Engineer: The target is a DUF1496 domain-containing protein from Microvirga.

Target sequence: MRSLVLLLALAATPAAAQAERVTLQSLHVLCSTPATANYLNELRSNRSAWTAQVKSETAQKRCTILPAATNVWVESRSGALTCVKGDDLPNCGWTVLDAAG

Starting binder sequence: SAEERFERRLRELIRRARRRLERALGGHPEVVERLVRRAKRAIEEVADPGDYSQHHIEWIELVMKALVKWLIRRAKRRLRAAGEPVPEGDDDD

Folding the sequences together gives this model.
Amino acid sequence: MRSLVLLLALAATPAAAQAERVTLQSLHVLCSTPATANYLNELRSNRSAWTAQVKSETAQKRCTILPAATNVWVESRSGALTCVKGDDLPNCGWTVLDAAG
Amino acid sequence: SAEERFERRLRELIRRARRRLERALGGHPEVVERLVRRAKRAIEEVADPGDYSQHHIEWIELVMKALVKWLIRRAKRRLRAAGEPVPEGDDDD
Repeated sequence: MRSLVLLLALAATPAAAQAERVTLQSLHVLCSTPATANYLNELRSNRSAWTAQVKSETAQKRCTILPAATNVWVESRSGALTCVKGDDLPNCGWTVLDAAG
Repeated sequence: SAEERFERRLRELIRRARRRLERALGGHPEVVERLVRRAKRAIEEVADPGDYSQHHIEWIELVMKALVKWLIRRAKRRLRAAGEPVPEGDDDD
């Protein structure tokens, strides 16, 4: 079964490349631009600076916070960043998808 | 102690979140309880054991407010889609 699926995945699955669905494994901060998301990622080793920036970006509505166990789908990728969209989001939001920590 | 003040503040934040959820979703107590549990899990996820600083409690408060707002909007959307009554207003608390 796995070998047949592997062959089909390599040759046929452009159709399976439609909405990639994931479940968030941790709290994520989603931002309207990849530049903002990248800046937050650069701060991740400095918790105080990171927290202050998240507070600022959320207050200015450039970022939003989604809890763990939220189902989202991938709309696009740019380097280490992924733009994901959920049910109650008008646009996708940029985050480091494994960035729980 | 700083630990006691932190824990009291944390209980207060959870109590405020419950009241906000109850105002928004009071006709659905099982939904409120599920969302309170989800909010508590989010606190456990972002909390740093042993950090009782004011900065840390402010971070937890930020997360809780954003999460509760998101949880209310999503729950109301689901209830409306199911044809259930939903209290009007108050999403901006």

Analyst: All structures and binding outcomes here are computed predictions, not measurements.

Engineer: Binder Ala2 and Arg41, in helices 1 and 2, have no lasting target contact. Does Ala2Glu + Arg41Glu strengthen binding?

Analyst: No, predicted binding stays about the same. Neither glutamate engages the target, so the added negative charge probably matters little. The starting design remains the template.

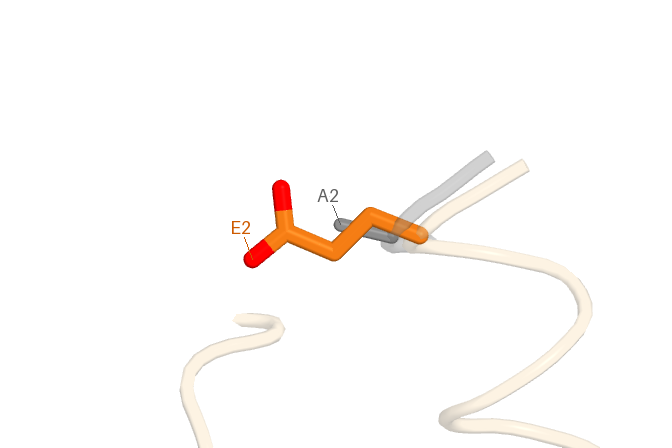
Ala2Glu, with the old side chain gray and the new one orange; target residues, blue in close-ups, are too distant to appear. The close-ups each come from a single predicted structure, whose polar contacts are dashed; the text goes by what most predictions agree on, which may be fewer bonds.

Engineer: Binder Ile43 in helix 2, and Ile57 and Arg78 in helix 3, also lack steady contacts. Should I worry about Ile43Leu + Ile57Lys + Arg78Lys?

Analyst: No, it seems to leave modelled binding alone, probably because the replacements also stay off the target.

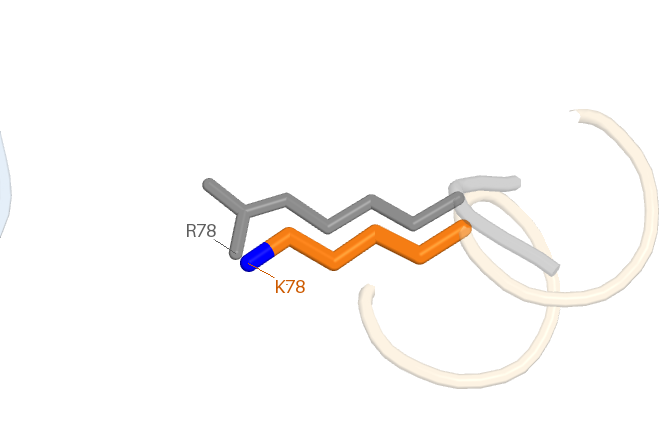
Arg78Lys, with no target residue near enough to draw.

Engineer: In binder helix 3, Val63 rests on target Leu27, Leu67 on target Pro67, and Arg77 forms a salt bridge with target Asp88. Does Val63Ala + Leu67Phe + Arg77Leu tighten the hold?

Analyst: No, predicted binding weakens, and the binder cannot be placed reliably. Shrinking a hydrophobic contact and removing a charge pair could both contribute.

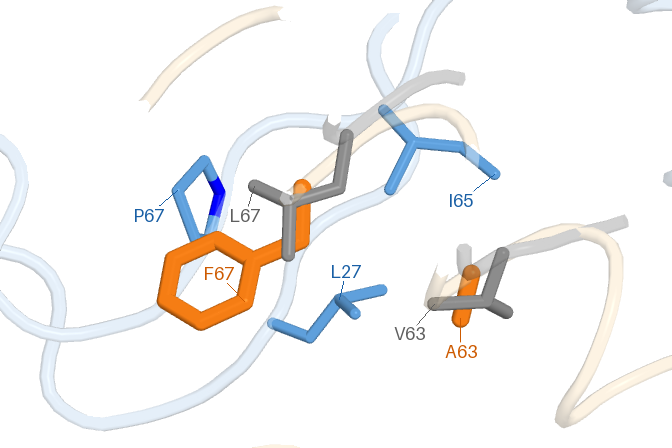
Leu67Phe + Val63Ala beside target Leu27, Ile65 and Pro67.

Engineer: Binder Arg73, in helix 3, grazes target Asp88. What is your verdict on Val63Met + Arg73His, which also changes the contact with target Leu27?

Analyst: Unfavourable; computed binding goes down. No dependable arrangement emerges. Methionine may fit less neatly than compact valine, but the two substitutions cannot be separated.

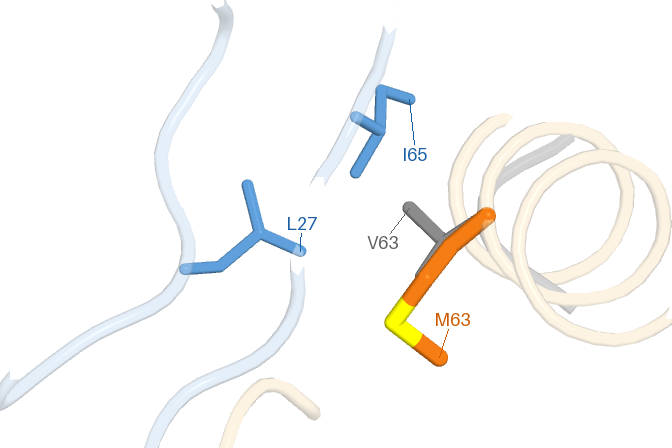
Val63Met beside target Leu27 and Ile65.

Engineer: In binder helix 2, Arg38 skims target Pro67 through Thr70, and Glu45 brushes target Leu27 and Ala68. Could Arg38Met + Glu45Leu boost binding?

Analyst: No, it is expected to reduce binding sharply. The binder's placement becomes uncertain, and such light original contacts don't explain so large a loss.

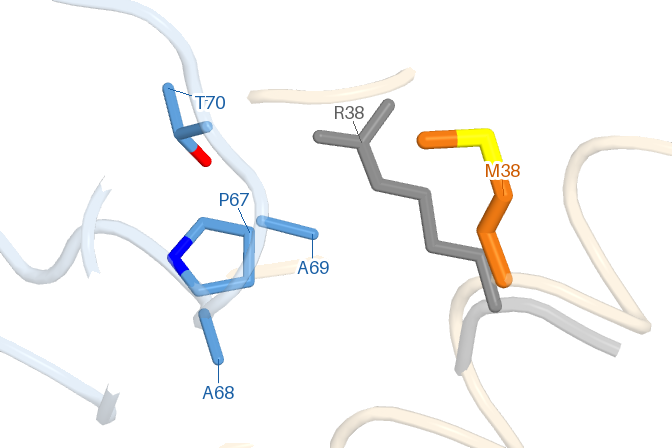
Arg38Met beside target Pro67, Ala68, Ala69 and Thr70.

Engineer: Binder Trp70, in helix 3, lies against target Leu66, Pro67 and Thr70. Verdict on changing it alongside two of those arginines, in Arg38Tyr + Trp70Val + Arg77Asn?

Analyst: Detrimental in the prediction, with no clear docking. Valine probably cannot cover the surface that tryptophan's rings do, and asparagine cannot form a salt bridge.

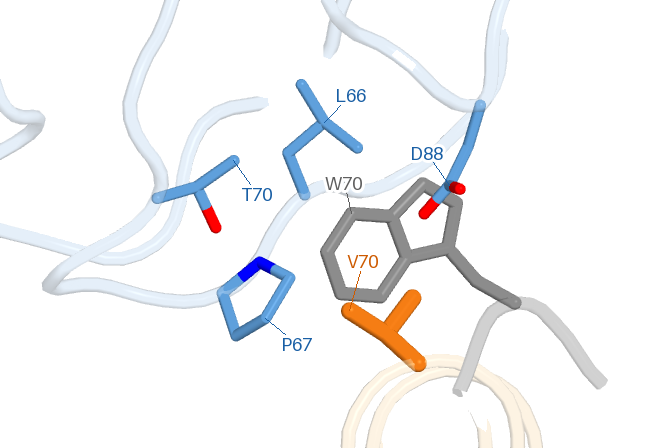
Trp70Val beside target Leu66, Pro67, Thr70 and Asp88.

Engineer: Does Glu45Tyr + Leu67Ile + Arg77His strengthen binding? The old residues meet target Ala68, Pro67 and Asp88, respectively.

Analyst: No, predicted binding is about unchanged. The replacements sit against those same partners. The salt bridge to target Asp88 goes, but binder Arg74 gains one with target Asp87, which may compensate.

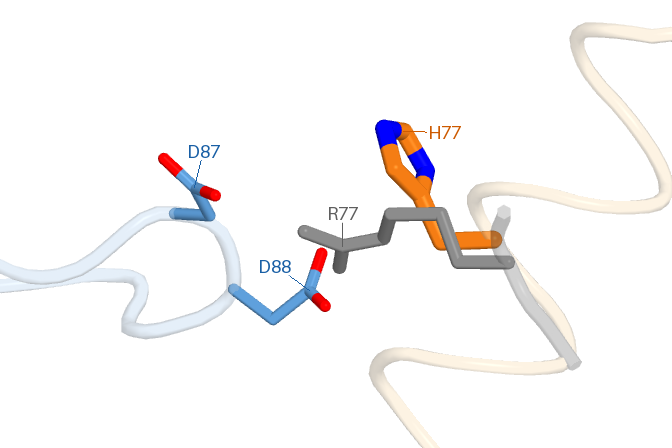
Arg77His beside target Asp87 and Asp88.

Engineer: Glu45Asn + Arg73Gln + Arg77Phe alters the light contact with target Ala68 and both arginines touching target Asp88. I'm worried it might wreck binding. Should I be?

Analyst: Yes, binding is predicted to worsen. The complex is poorly defined, possibly because less positive charge faces the target's acidic loop.

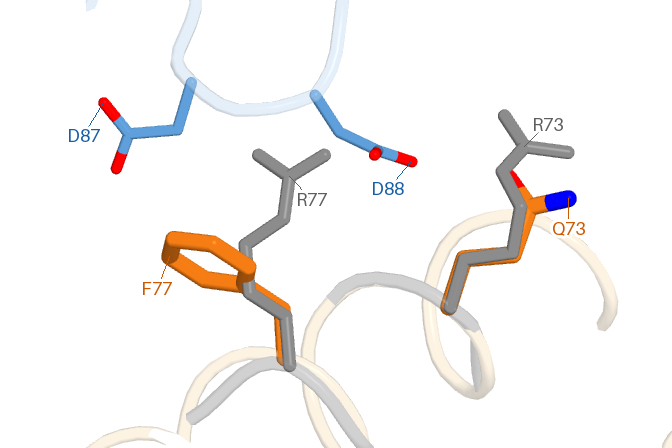
Arg77Phe + Arg73Gln, overlaid on the template's pose, beside target Asp87 and Asp88.

Engineer: Does Leu67Gly + Arg73Asp + Arg77Asp improve the hold, where the old residues meet target Pro67 and Asp88?

Analyst: No, modelled binding gets far weaker, with no trustworthy placement. The aspartates probably repel the acidic loop, while glycine removes a hydrophobic side chain and may loosen the helix.

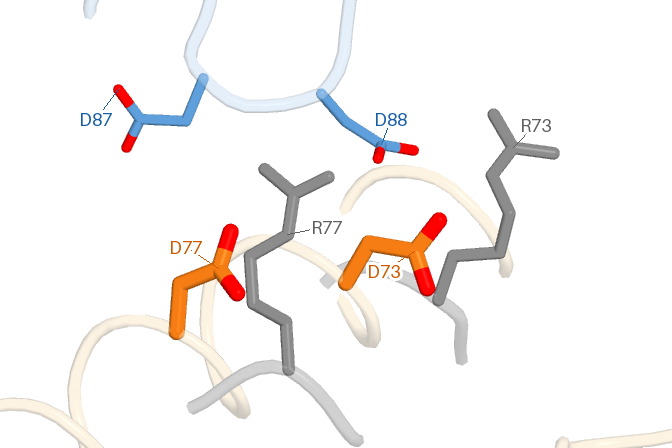
Arg77Asp + Arg73Asp beside target Asp87 and Asp88.

Engineer: Binder Ala2 and Arg9 in helix 1, and Lys40 in helix 2, have no stable target partners. How would you judge Ala2Glu + Arg9Phe + Lys40Arg?

Analyst: Neutral; predicted binding is flat. The replacements stay off the interface, and a new salt bridge from binder Arg78 to target Asp87 brings no evident benefit.

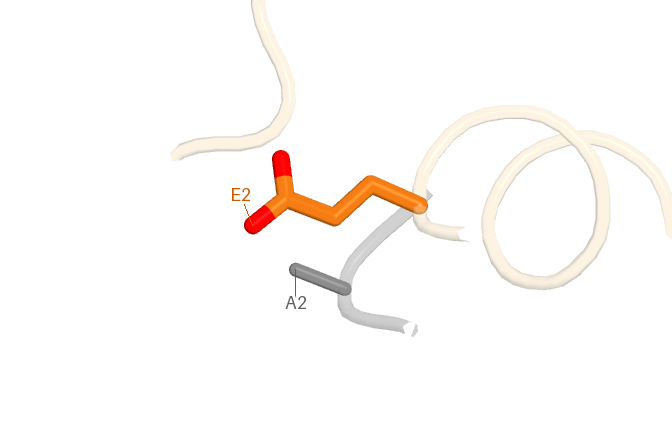
Ala2Glu, with no target residue within drawing range.

Engineer: Binder loop residue Asp48 pairs with target Arg47, Ala66 in helix 3 touches target Ile65, and Arg77 pairs with target Asp88. Could Asp48Ala + Ala66Pro + Arg77Pro boost affinity?

Analyst: No, computed affinity falls steeply, and the docking is unresolved. Two salt-bridging side chains disappear, and the prolines probably disrupt helix 3, since they cannot donate backbone hydrogen bonds.

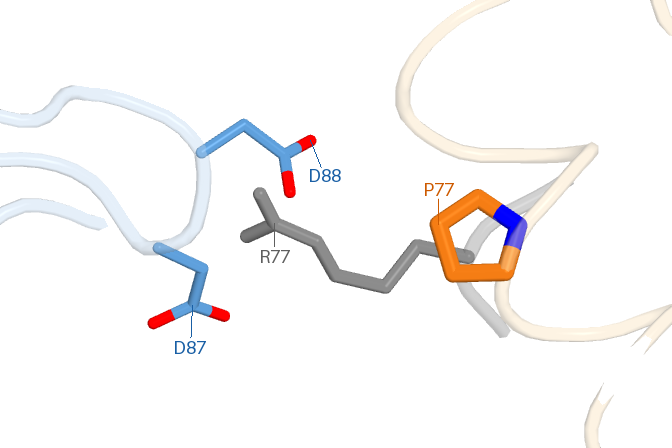
Arg77Pro beside target Asp87 and Asp88.

Engineer: Verdict on Arg38Gln + Glu45Trp + Val63Phe? The first two positions lightly touch the target around Ala68, and the third sits against its Leu27.

Analyst: Strongly detrimental, by prediction. No reliable complex emerges. Two bulky aromatics may crowd target Leu27, although tyrosine is tolerated at binder position 45.

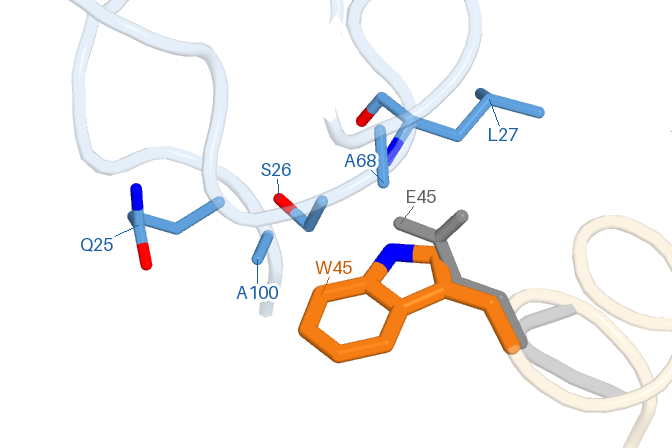
Glu45Trp, overlaid on the template's pose, beside target Gln25, Ser26, Leu27 and Ala68.

Engineer: Binder Ala42 in helix 2 has no steady contact, while Leu62 in helix 3 leans on target Val54 and Lys55. Does Ala42Lys + Leu62Val strengthen binding?

Analyst: Yes, predicted binding strengthens greatly, and this variant becomes the template. Binder Lys42 hydrogen-bonds to the backbone of target Pro67, while Val62 keeps only target Lys55. Binder Trp70 trades target Thr70 for Ala68. Lysine's long reach to a backbone carbonyl plausibly anchors helix 2, though neither substitution appears alone.

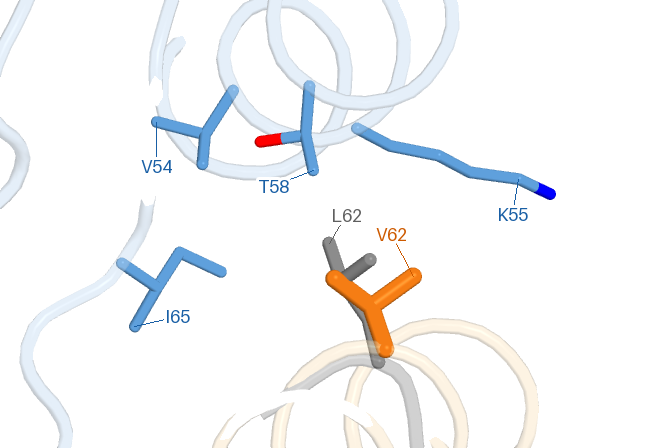
Leu62Val beside target Val54, Lys55, Thr58 and Ile65.

Engineer: Binder Val62 now touches target Lys55, while binder Lys40 and helix 3's Val68 have no regular partners. Should I fear Lys40Arg + Val62Leu + Val68Ala?

Analyst: No, it is predicted to enhance binding, and it becomes the template. Binder Leu62 regains target Val54, while Arg40 and Ala68 of the binder stay off the interface. Binder His55, Trp59 and Ala66 pick up target Arg47, Leu27 and Pro67, respectively. In exchange, Trp59 leaves target Thr51 and Val54, and binder Glu58 loses a salt bridge to target Lys55. Leucine's extra reach may help, but the other substitutions could also adjust how the helices sit.

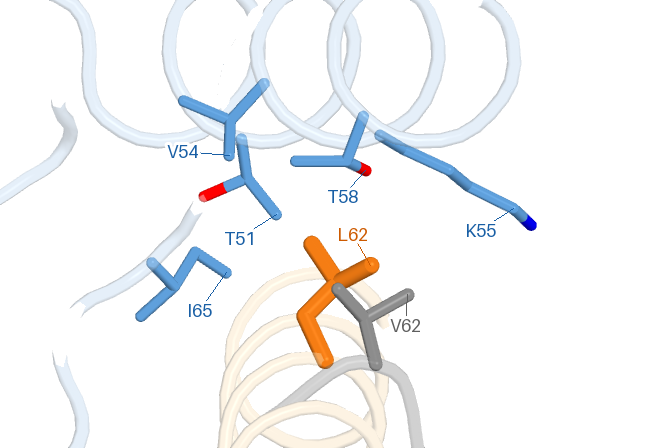
Val62Leu beside target Thr51, Val54, Lys55, Thr58 and Ile65.

Engineer: Neither binder Ile43 nor Ala82, in helix 3, steadily touches the target. Does Ile43Val + Ala82Arg strengthen the grip?

Analyst: No, modelled binding stays roughly where it was. Binder His55 adds a contact with target Thr51, but neither replacement joins the interface.

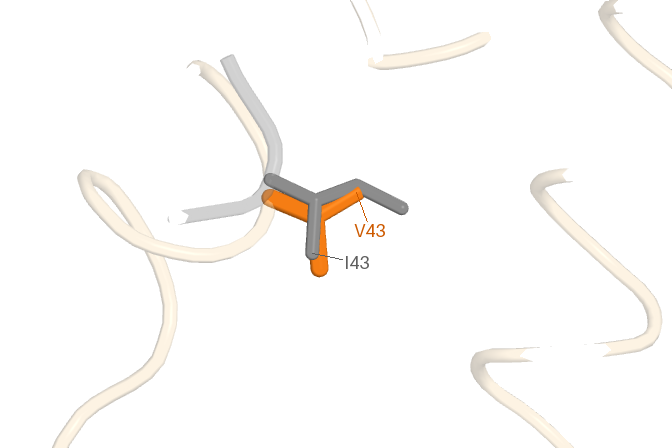
Ile43Val, with no target residue close enough to show.

Engineer: In binder helix 3, Trp59 nestles against target Leu27, Trp50 and Ile65, Leu67 meets target Pro67, and Arg78 has no steady partner. Your verdict on Trp59Phe + Leu67Phe + Arg78Lys?

Analyst: Unfavourable; predicted binding drops. Binder Phe59 touches target Arg47 and Trp50 but misses Leu27 and Ile65, and binder His55 loses target Arg47. Binder Phe67 and Leu62 add target Ala68 and Ile65, respectively. The smaller ring at position 59 may span the hydrophobic patch less well.

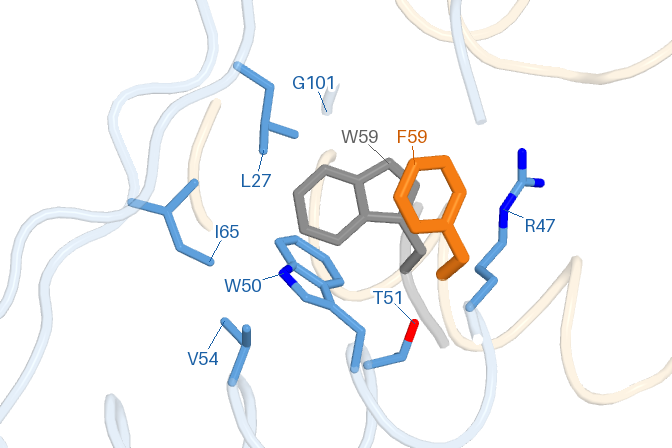
Trp59Phe among target residues including Leu27, Arg47, Trp50 and Ile65.

Engineer: Binder Glu58, in helix 3, only brushes target Thr51 and Lys55, while binder Arg9 and Ile43 lie off the interface. Could Arg9Gln + Ile43Val + Glu58Asp boost binding?

Analyst: No, a large reduction is expected. Binder Asp58 forms a salt bridge with target Lys55, and binder Trp59 regains target Thr51 and Val54. However, binder His55 loses target Arg47 and Ser48, and binder Ala66 loses target Pro67. The shorter acid may favour a poorer seating of helix 3.

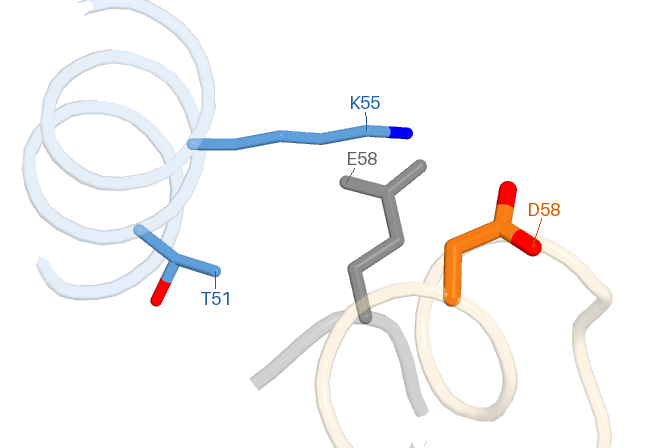
Glu58Asp beside target Thr51 and Lys55.

Engineer: Verdict on Arg9Gln + Ile57Met + Glu58Asp? Of the old residues, only Glu58 grazes the target.

Analyst: Strongly detrimental to computed binding. Binder Asp58 hardly reaches target Lys55, His55 trades target Arg47 for Thr51, and Trp59 loses target Ile65. Glu58Asp is the likelier culprit given its location, but both variants also carry Arg9Gln.

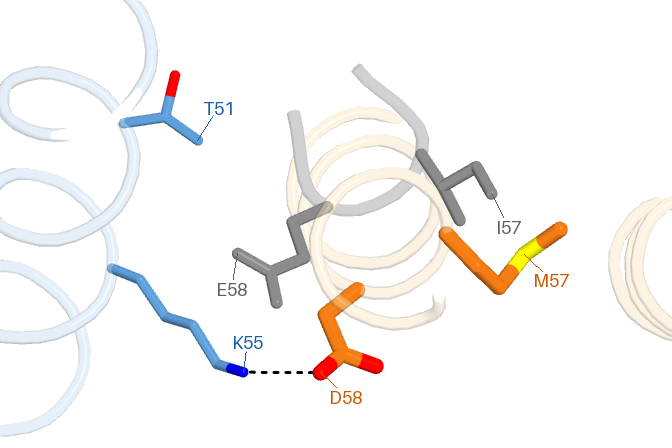
Glu58Asp + Ile57Met beside target Thr51 and Lys55.

Engineer: Binder His55, in helix 3, touches target Arg47 and Ser48, Trp59 covers the hydrophobic patch, and Arg5 in helix 1 has no lasting contact. Does Arg5Glu + His55Phe + Trp59Phe strengthen binding?

Analyst: No, predicted binding gets much weaker. Binder Phe55 keeps only target Ser48, Phe59 meets target Trp50 and Thr51, and Ala66 loses target Pro67. Again, phenylalanine at position 59 misses target Leu27 and Ile65, which may contribute.

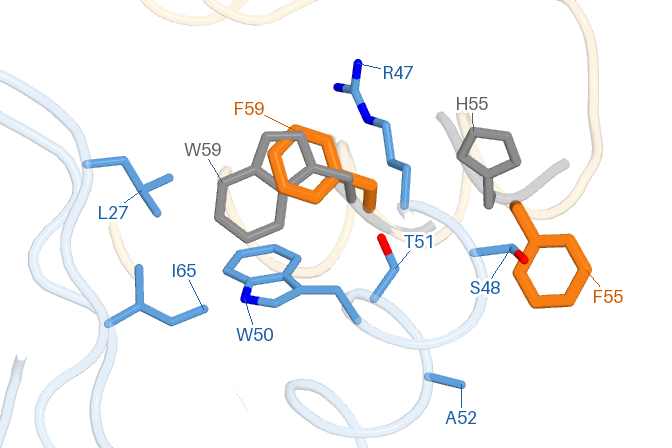
Trp59Phe + His55Phe among target residues including Leu27, Arg47, Ser48, Trp50 and Ile65.

Engineer: Which design is best overall?

Analyst: The template carrying Lys40Arg + Ala42Lys + Val68Ala, which is predicted to bind far better than the start.

Its sequence: SAEERFERRLRELIRRARRRLERALGGHPEVVERLVRRARRKIEEVADPGDYSQHHIEWIELVMKALAKWLIRRAKRRLRAAGEPVPEGDDDD

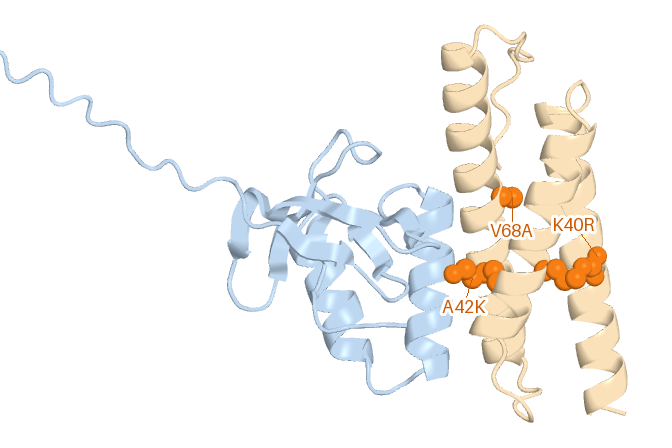
The final complex, with the target pale blue, the binder pale orange and side chains differing from the start as orange spheres.

Engineer: What does this target want from a binder?

Analyst: The predictions favour a hydrophobic face with polar anchors. Binder Val46, Trp59 and Val63 gather around target Leu27, with the tryptophan also reaching target Trp50 and Ile65. Binder Leu62 covers target Val54 and Lys55, while the binder's small Ala66, aliphatic Leu67 and broad Trp70 line target Ile65 through Pro67.

Around that face, they favour binder Lys42 reaching the backbone of target Pro67, His55 against target Arg47 and Ser48, and positive Arg74 and Arg77 pairing with target Asp88.

They disfavour variants with acids facing that aspartate, proline or glycine in helix 3, smaller replacements for either interface tryptophan, a resized binder Val63 or a shortened binder Glu58. Each warning comes from combined substitutions, so individual blame remains an inference.